The binder covers a patch of loops and short strands on a SmpA / OmlA family protein from the Bacteroidota/Chlorobiota group. An alanine-leucine turn and a nearby tyrosine offer mostly nonpolar surface, with an arginine on one flank and, on the other, a helix end and loop whose backbone is open to hydrogen bonding. The binder is a helical miniprotein of 86 residues that meets this patch mainly with helices 1 and 3.

Target sequence: MRMFLWILGVMLLSACQKTEVKLANFDKNLWQSDSKGCKNTRLQMLISLEKQKEKLLGLSQEKVTEILGKPDRQDLQKRNAKRFVYYVSEGLQCGKGTNEGIALILQFGALNYVSEIYRNRYE

Starting binder sequence: DELEELEEFFEEFKAFFEFLEKYGNEEAKLLALYYYAEMMLYMYEEMEREEERGEDSEERREMREYLEEIMREFRFLIRIFRRRNQ

Modelled complex:
Amino acid sequence: MRMFLWILGVMLLSACQKTEVKLANFDKNLWQSDSKGCKNTRLQMLISLEKQKEKLLGLSQEKVTEILGKPDRQDLQKRNAKRFVYYVSEGLQCGKGTNEGIALILQFGALNYVSEIYRNRYE
Amino acid sequence: DELEELEEFFEEFKAFFEFLEKYGNEEAKLLALYYYAEMMLYMYEEMEREEERGEDSEERREMREYLEEIMREFRFLIRIFRRRNQ
Repeated sequence: MRMFLWILGVMLLSACQKTEVKLANFDKNLWQSDSKGCKNTRLQMLISLEKQKEKLLGLSQEKVTEILGKPDRQDLQKRNAKRFVYYVSEGLQCGKGTNEGIALILQFGALNYVSEIYRNRYE
Repeated sequence: DELEELEEFFEEFKAFFEFLEKYGNEEAKLLALYYYAEMMLYMYEEMEREEERGEDSEERREMREYLEEIMREFRFLIRIFRRRNQ
């Protein structure tokens, strides 16, 4: 019982030391203004974002949404793991052309934290 | 069966971990990951000994693979959360 109370007390004290994740030189509103990637604004932002992708690893789905906004698509995986898809460049989703567009993929693990980040061509 | 019981136990841990994400802190999350990973490691090592003794089955193989996946993710998250808790 005393050990449980001490553990609980330590948890409460540590709650005041939350680490804030913030992307350098990243404008969420600008990123979101190019939903589906049809204006190539996200494409212009991609290199800067990828240089900081380590900061996105281990983030919860809620925190990713706070930083990047809602994904353009969510894919469900085995055992309810998720994948967030952000379209970055012009492709079939824009009602034009070909499957040459680029998407930024945030893969979530079994605990729903970002485990992998990569770019991929559209499916 | 035993695989389903393990999966249910992991779902309970996920619910607890979601609570820690919402109301807790990085230290609480690290402690939970560390203790659960140690338990999974003990189970995994026992299953490896069973295989060495020829006591293996397809279900036990699936359980070991599931444990490997979980433990890999836990070690990844421990590394990330520890780095951020500095």

All structures and binding outcomes here are computed predictions, not measurements.

In the starting model, binder Phe10, Phe13, Lys14, Phe17, Phe74 and Leu77 surround target Leu111, while binder Phe17, Glu21, Leu77 and Phe81 meet target Tyr113. Binder Glu7 and Glu69 form salt bridges with target Arg79, and binder Phe76 and Ile80 rest on target Leu57. This design is the first running best.

By the model's reckoning, the I80V variant is about as good a binder as the running best. Valine is one carbon smaller than isoleucine but still reaches target Leu57 from helix 3, which suggests that the extra carbon adds little. The pose shifts, gaining contacts near the target's N-terminus and losing others, including the hydrogen bond from binder Arg84 to the backbone of target Lys55. Ile80 stays.

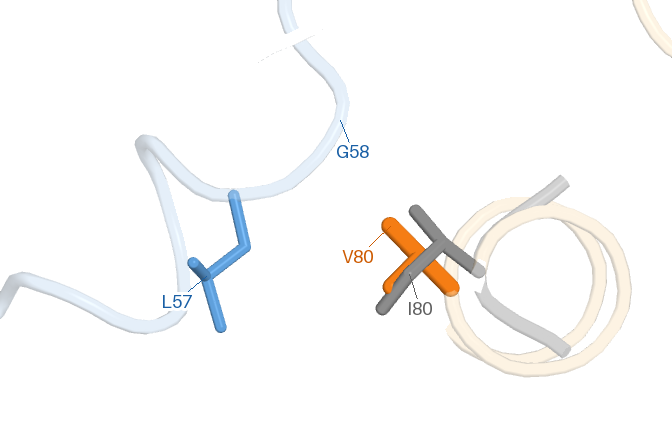
I80V beside target Leu57 and Gly58, with the old side chain in gray, the new one in orange and target residues in blue. Each close-up shows one of several predicted models, with close polar atoms joined by dashes; the text goes by what most predictions agree on, which may be fewer bonds.

K14S is predicted to impair binding. Lys14 on binder helix 1 lies against target Leu111, presumably through the methylene groups of its long side chain, whereas serine only grazes that leucine. The pose moves, and binder Phe17 comes off target Leu111 while binder Glu21 no longer rests on target Tyr113. The lysine seems to serve as nonpolar packing, and it is kept.

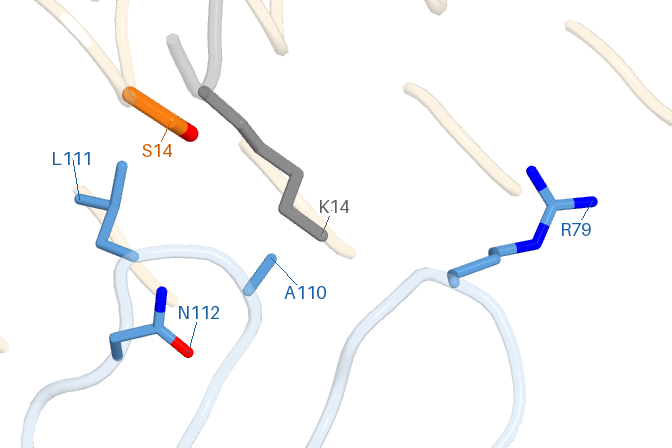
K14S with target Arg79, Ala110, Leu111 and Asn112.

For the binder carrying F10Y/Y66E/R84M, the computed association with the target is strongly disfavored relative to the running best. Beforehand, binder Phe10 covers target Ala110 and Leu111, binder Tyr66 leans on target Arg79, and binder Arg84 hydrogen-bonds to the backbone of target Lys55 and Leu57. The variant has no reliable pose, so its contacts are unknown. Methionine cannot replace arginine's side-chain hydrogen bonds, and a hydroxyl at position 10 may be costly to bury, but no mutation can be singled out. None is kept.

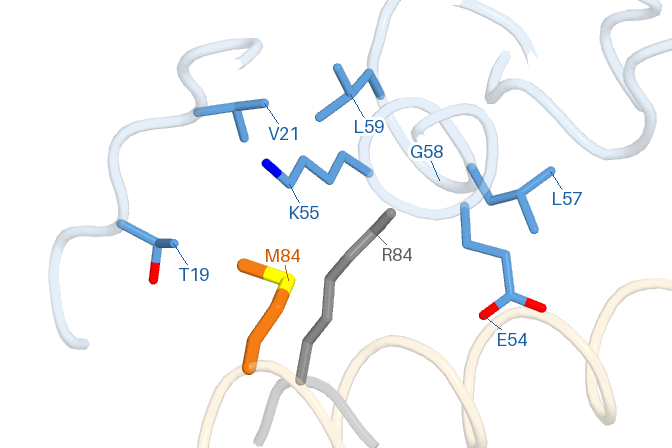
R84M with nearby target residues, including Glu54, Lys55, Leu57 and Gly58.

If E69F/E73D/F81Y is engineered into this binder, the target is expected to find it a tighter partner. All three mutations lie on helix 3. Binder position 69 trades its salt bridge with target Arg79 for a ring that lies against both Arg79 and Ala110. Binder Asp73 keeps the glutamate's hydrogen bonds to the backbone of target Ala110 and Leu111, using a shorter side chain with less flexibility to lose. Binder position 81 leaves target Tyr113 and, as tyrosine, touches target Gly58 and hydrogen-bonds to its backbone.

The pose shifts, and the losses include the salt bridge from binder Glu7 to target Arg79 and the hydrogen bond from binder Glu21 to target Tyr113. The new packing and backbone bonding apparently outweigh these, though this variant cannot divide the credit. All three mutations enter the running best.

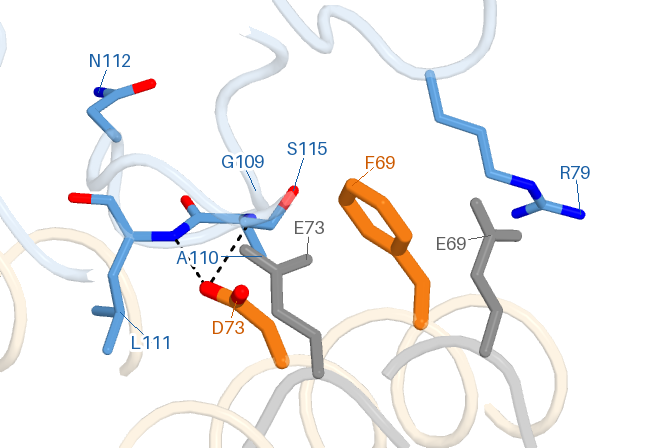
E73D and E69F with target Arg79 and the turn from Gly109 to Asn112.

F69D, when placed in the running best, unfavorably shifts predicted binding to the target. Aspartate restores a salt bridge with target Arg79 but gives up the ring's packing on Arg79 and Ala110, and binder Asp73 loses its hydrogen bond to the backbone of target Leu111. Covering this spot is likely worth more than pairing its charge, since an exposed salt bridge competes with water. Phe69 stays.

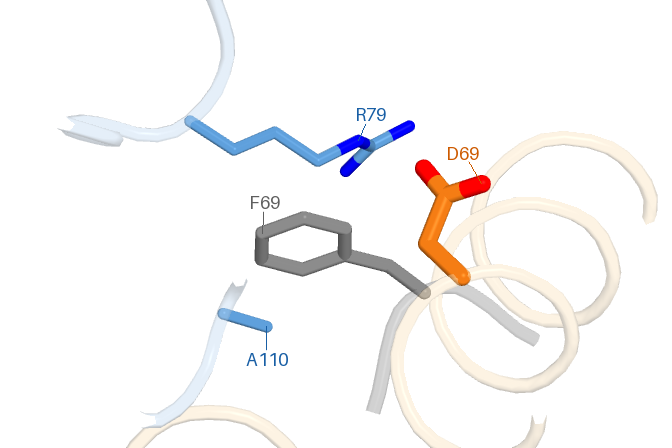
F69D beside target Arg79 and Ala110.

Carrying F13W/F69D/L77T, the binder is predicted to be far weaker than the running best. In the running best, binder Phe13 touches target Met3 and Leu111, and binder Leu77 spans target Leu111 and Tyr113. The variant cannot be placed with confidence. F69D is already unfavorable alone; a larger ring at 13 and a small, polar threonine at 77, which also suits helices poorly, may add to the cost. The set is dropped.

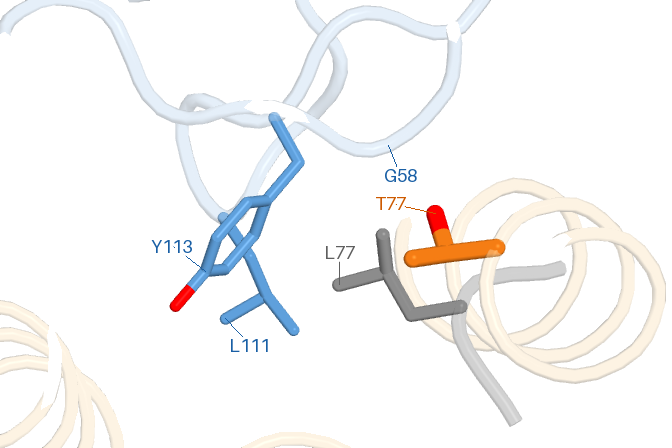
L77T with target Gly58, Leu111 and Tyr113.

By the model's reckoning, the E21D variant is a stronger binder than the running best. Glu21 on binder helix 1 rests on target Tyr113 and has a backbone hydrogen bond with target Lys18. Asp21 gives up that bond, keeps the packing and gains a hydrogen bond to Tyr113. The shorter side chain plausibly places its carboxylate better for the tyrosine hydroxyl in the current pose. E21D is carried forward.

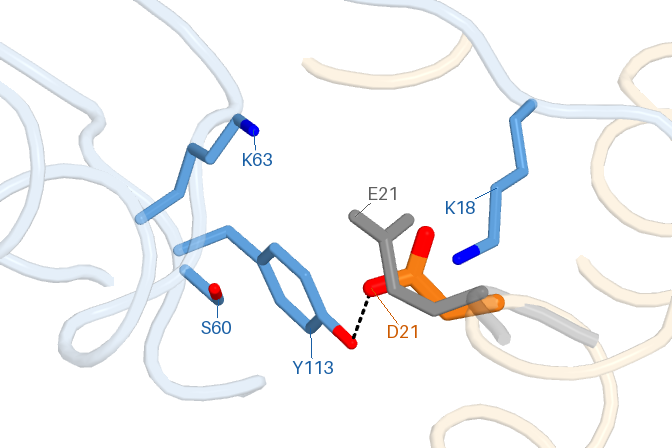
E21D with target Lys18, Ser60, Lys63 and Tyr113.

F10Q/K29M/Y66L is expected to impair binding severely. It removes two aromatic contacts, binder Phe10 on target Ala110 and Leu111, and binder Tyr66 on target Arg79. Lys29 on binder helix 2 has no lasting contact to lose. No dependable pose emerges, so polar glutamine at a nonpolar site is only one candidate cause. The running best is unchanged.

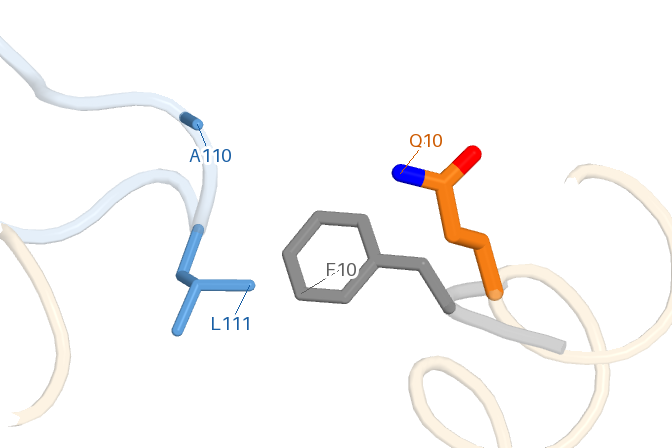
F10Q beside target Ala110 and Leu111.

For the binder carrying F10Q/K29M/F69D, the modelled association is heavily disfavored relative to the running best, and the pose is again uncertain. Binder Tyr66 is intact this time, but Phe10 and Phe69, the two rings that touch target Ala110, both become polar residues. The loss is larger than with F69D alone in the earlier background, hinting that F10Q or K29M also contributes. The set is discarded.

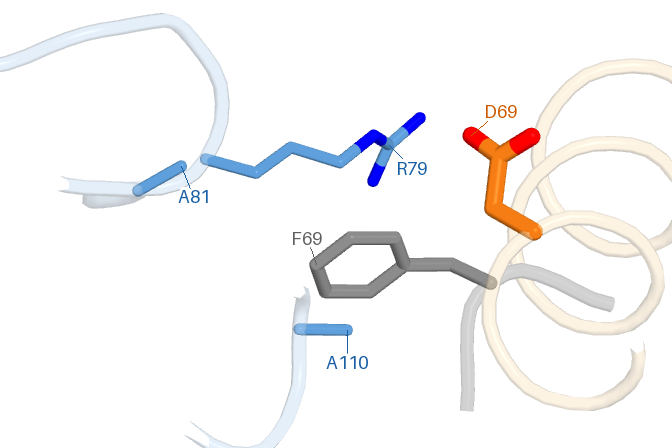
F69D with target Arg79, Ala81 and Ala110.

If E5A/F69M/D73M is built into this binder, the target is predicted to find it a much looser partner. Binder Glu5 has no stable target contact, whereas Phe69 and Asp73 both engage the turn at target Ala110. The new contacts cannot be read reliably. Methionine has no carboxylate to accept the backbone hydrogen bonds, a plausible cause that cannot be separated from the other two mutations. None is adopted.

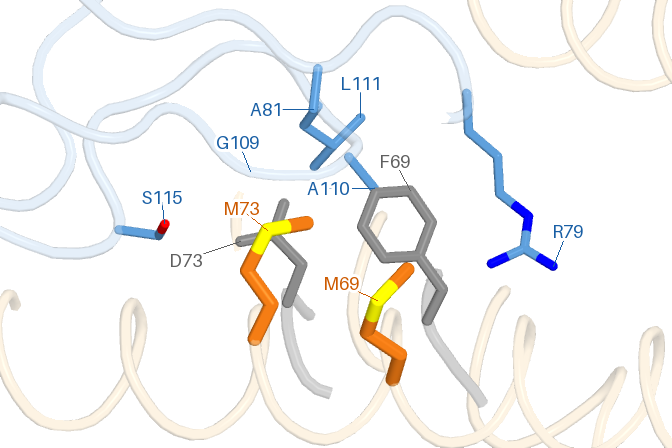
D73M and F69M, with the variant laid onto the earlier design's pose, near target Arg79, Gly109, Ala110 and Leu111.

D21L/E26D/F76D, when placed in the running best, shifts computed binding sharply for the worse and leaves no trustworthy pose. Leucine at binder position 21 cannot hydrogen-bond to target Tyr113, and aspartate at 76 puts a charge where phenylalanine covers target Leu57 and Ser115. Either may be costly. Glu26 on binder helix 2 makes no persistent target contact, though its mutation is not cleared by that alone. All three are dropped.

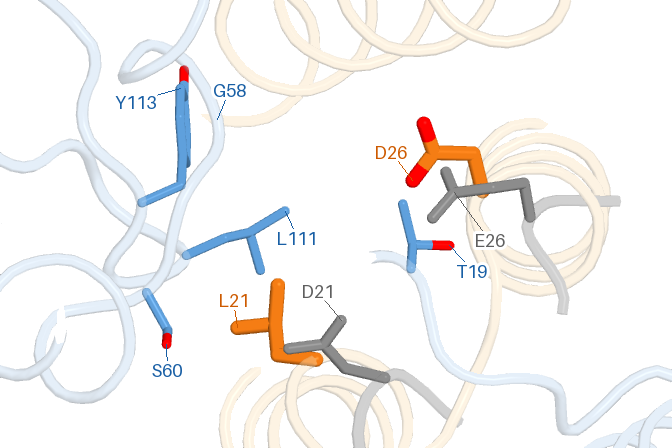
D21L and E26D with target residues including Thr19, Gly58, Ser60 and Tyr113.

Carrying E18K, the binder is predicted to be much the same as the running best. Glu18 on binder helix 1 only brushes target Tyr113, and lysine only brushes target Glu62 and Tyr113. The charge reversal yields no salt bridge, as might be expected at a rim position facing mostly solvent. Glu18 stays.

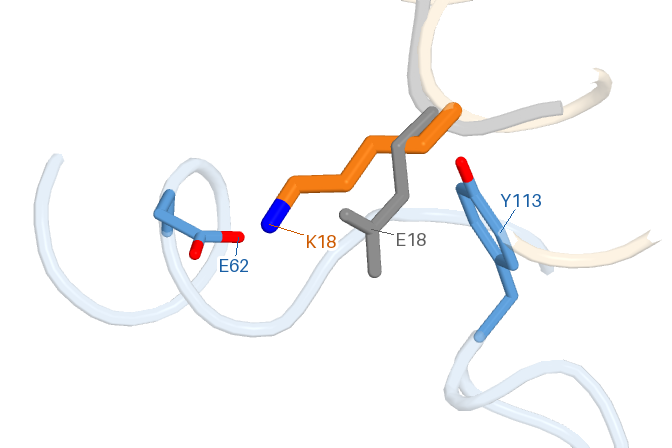
E18K beside target Glu62 and Tyr113.

By the model's reckoning, the A15E variant is a far weaker binder than the running best. Ala15 on binder helix 1 has no steady contact with the target, and the variant has no settled pose, so the contacts do not explain the result. A larger, charged side chain might disturb the binder's own packing. The alanine is kept.

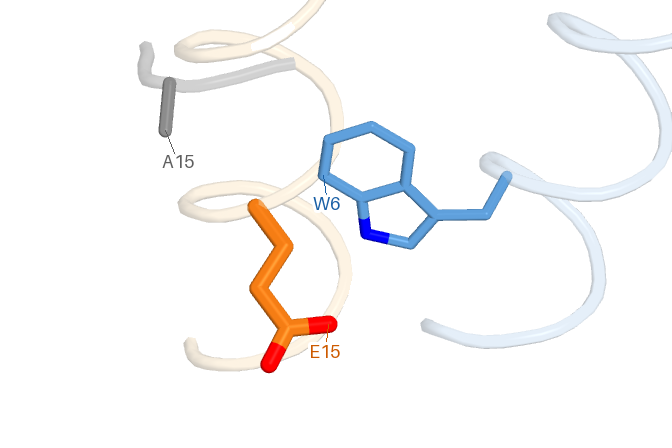
A15E near target Trp6, with the variant laid onto the earlier design's pose.

E12Q/L31M/Y35Q makes little or no difference to predicted binding. Binder position 12 on helix 1 and positions 31 and 35 on helix 2 hold no lasting target contact before or after, which probably explains the tolerance. The mutations are not carried forward.

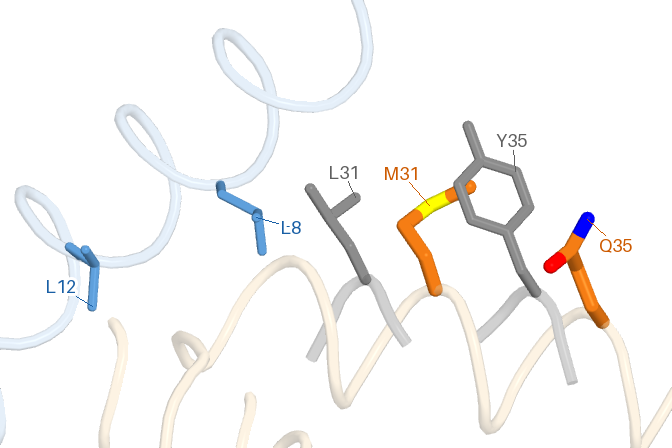
L31M and Y35Q with target Leu8 and Leu12.

For the binder carrying F13W, the computed association is strongly disfavored relative to the running best. Binder Phe13 sits against target Leu111, and with tryptophan there is no confident placement. The larger indole may not fit among the side chains around that leucine. This mutation alone gives a large loss, so it could account for much of the F13W/F69D/L77T result. Phe13 stays.

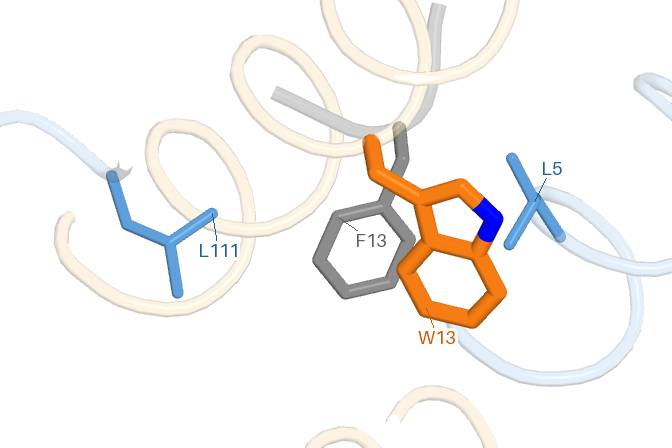
F13W beside target Leu5 and Leu111.

If L77W is engineered into this binder, the target is expected to find it a far looser partner. Leu77 on binder helix 3 touches both target Leu111 and Tyr113 in the middle of the interface. The variant gives no reliable pose, but a reasonable inference is that tryptophan overfills this enclosed site. Leu77 is kept.

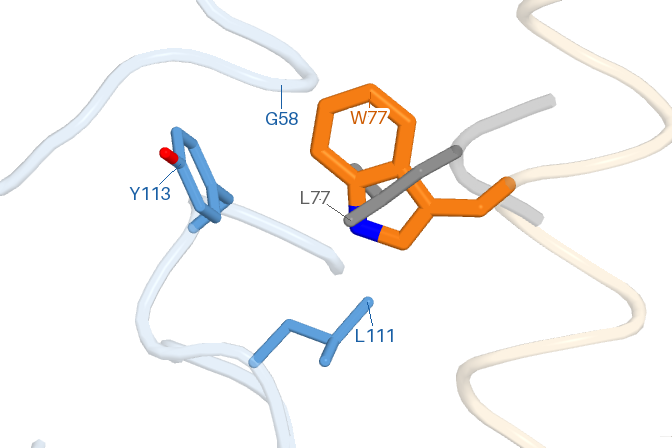
L77W with target Gly58, Leu111 and Tyr113.

Y66F/D73E/L77M, when placed in the running best, shifts modelled binding very unfavorably. Binder Phe66 hardly reaches target Arg79, on which the tyrosine rests. Binder Glu73 holds target Ala110 but loses the contact with Gly109 and the backbone bond to Leu111. Binder Met77 keeps target Tyr113 but moves from Leu111 to Gly58. Elsewhere, binder Phe17 also leaves target Leu111, and binder Asp21 switches its hydrogen bond from target Tyr113 to Ser60. Three conservative mutations together seem to loosen the hold on Leu111. Glutamate at 73 makes both backbone bonds in the starting design, so it need not be the cause by itself. The set is dropped.

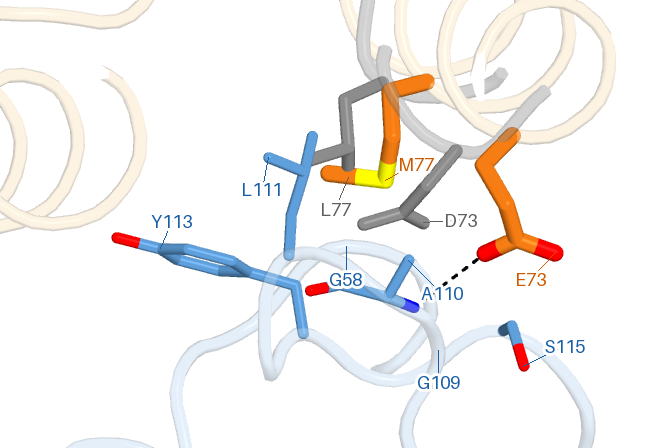
D73E and L77M with target residues including Gly58, Ala110, Leu111 and Tyr113.

Carrying K14A, the binder is predicted to be much weaker than the running best. Alanine loses the lysine's contact with target Leu111, the pose shifts, and new packing of binder Arg84 on target Lys55 does not compensate. Together with K14S, this suggests that position 14 needs enough length to reach the leucine. Lys14 stays.

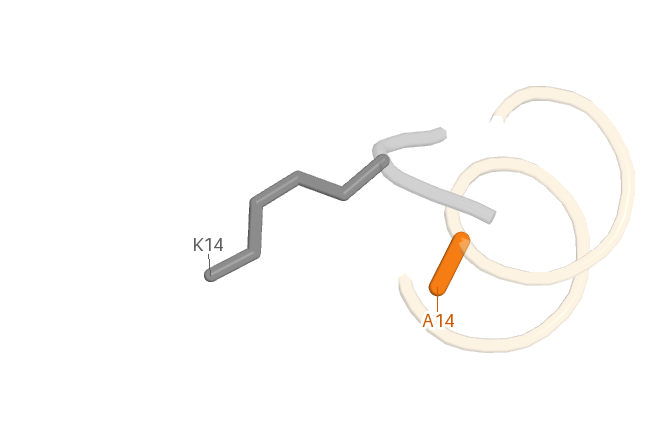
K14A, with the old binder laid onto the new pose and no target residue close enough to be drawn.

The overall best is the starting design with E21D/E69F/E73D/F81Y. It is predicted to bind far better than the start, with a confidently modelled interface.

Final binder sequence: DELEELEEFFEEFKAFFEFLDKYGNEEAKLLALYYYAEMMLYMYEEMEREEERGEDSEERREMREYLEFIMRDFRFLIRIYRRRNQ

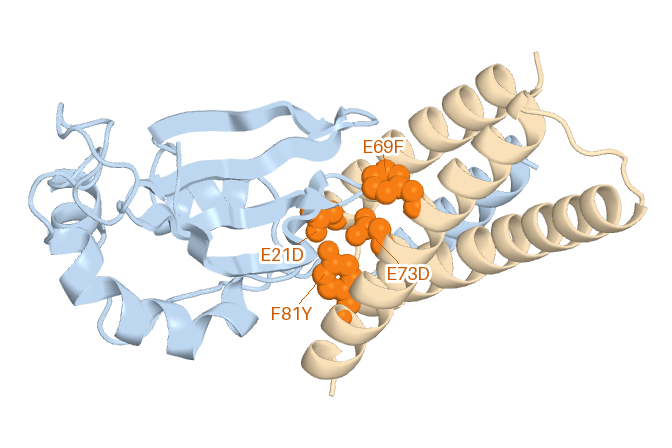
The whole final complex, with the target in pale blue, the binder in pale orange and the side chains that differ from the start as orange spheres.

The predictions favor a close nonpolar fit around target Leu111, built from binder Phe10, Phe13, Phe17, Phe74, Leu77 and the long side chain of Lys14. Around this core they favor aspartate at binder position 21, bonded to target Tyr113, and phenylalanine at 69, lying on target Arg79 and Ala110. Binder Tyr66 also rests on that arginine, and binder Glu65 pairs with its charge. The favored design hydrogen-bonds to the target backbone through binder Asp73 (to Ala110 and Leu111), Tyr81 (to Gly58) and Arg84 (to Glu54, Lys55 and Leu57), although none of these three is tested alone. Nonpolar side chains at binder positions 76 and 80 cover target Leu57, with valine about as good as isoleucine at 80.

The predictions disfavor tryptophan at binder position 13 or 77, a short side chain at 14, aspartate at 69 and glutamate at 15. Polar replacements for Phe10 or Phe76 and methionine at 73 or 84 also look risky, though only as parts of combined variants. The mutations tried at 12, 18, 31 and 35 are tolerated but bring no predicted gain.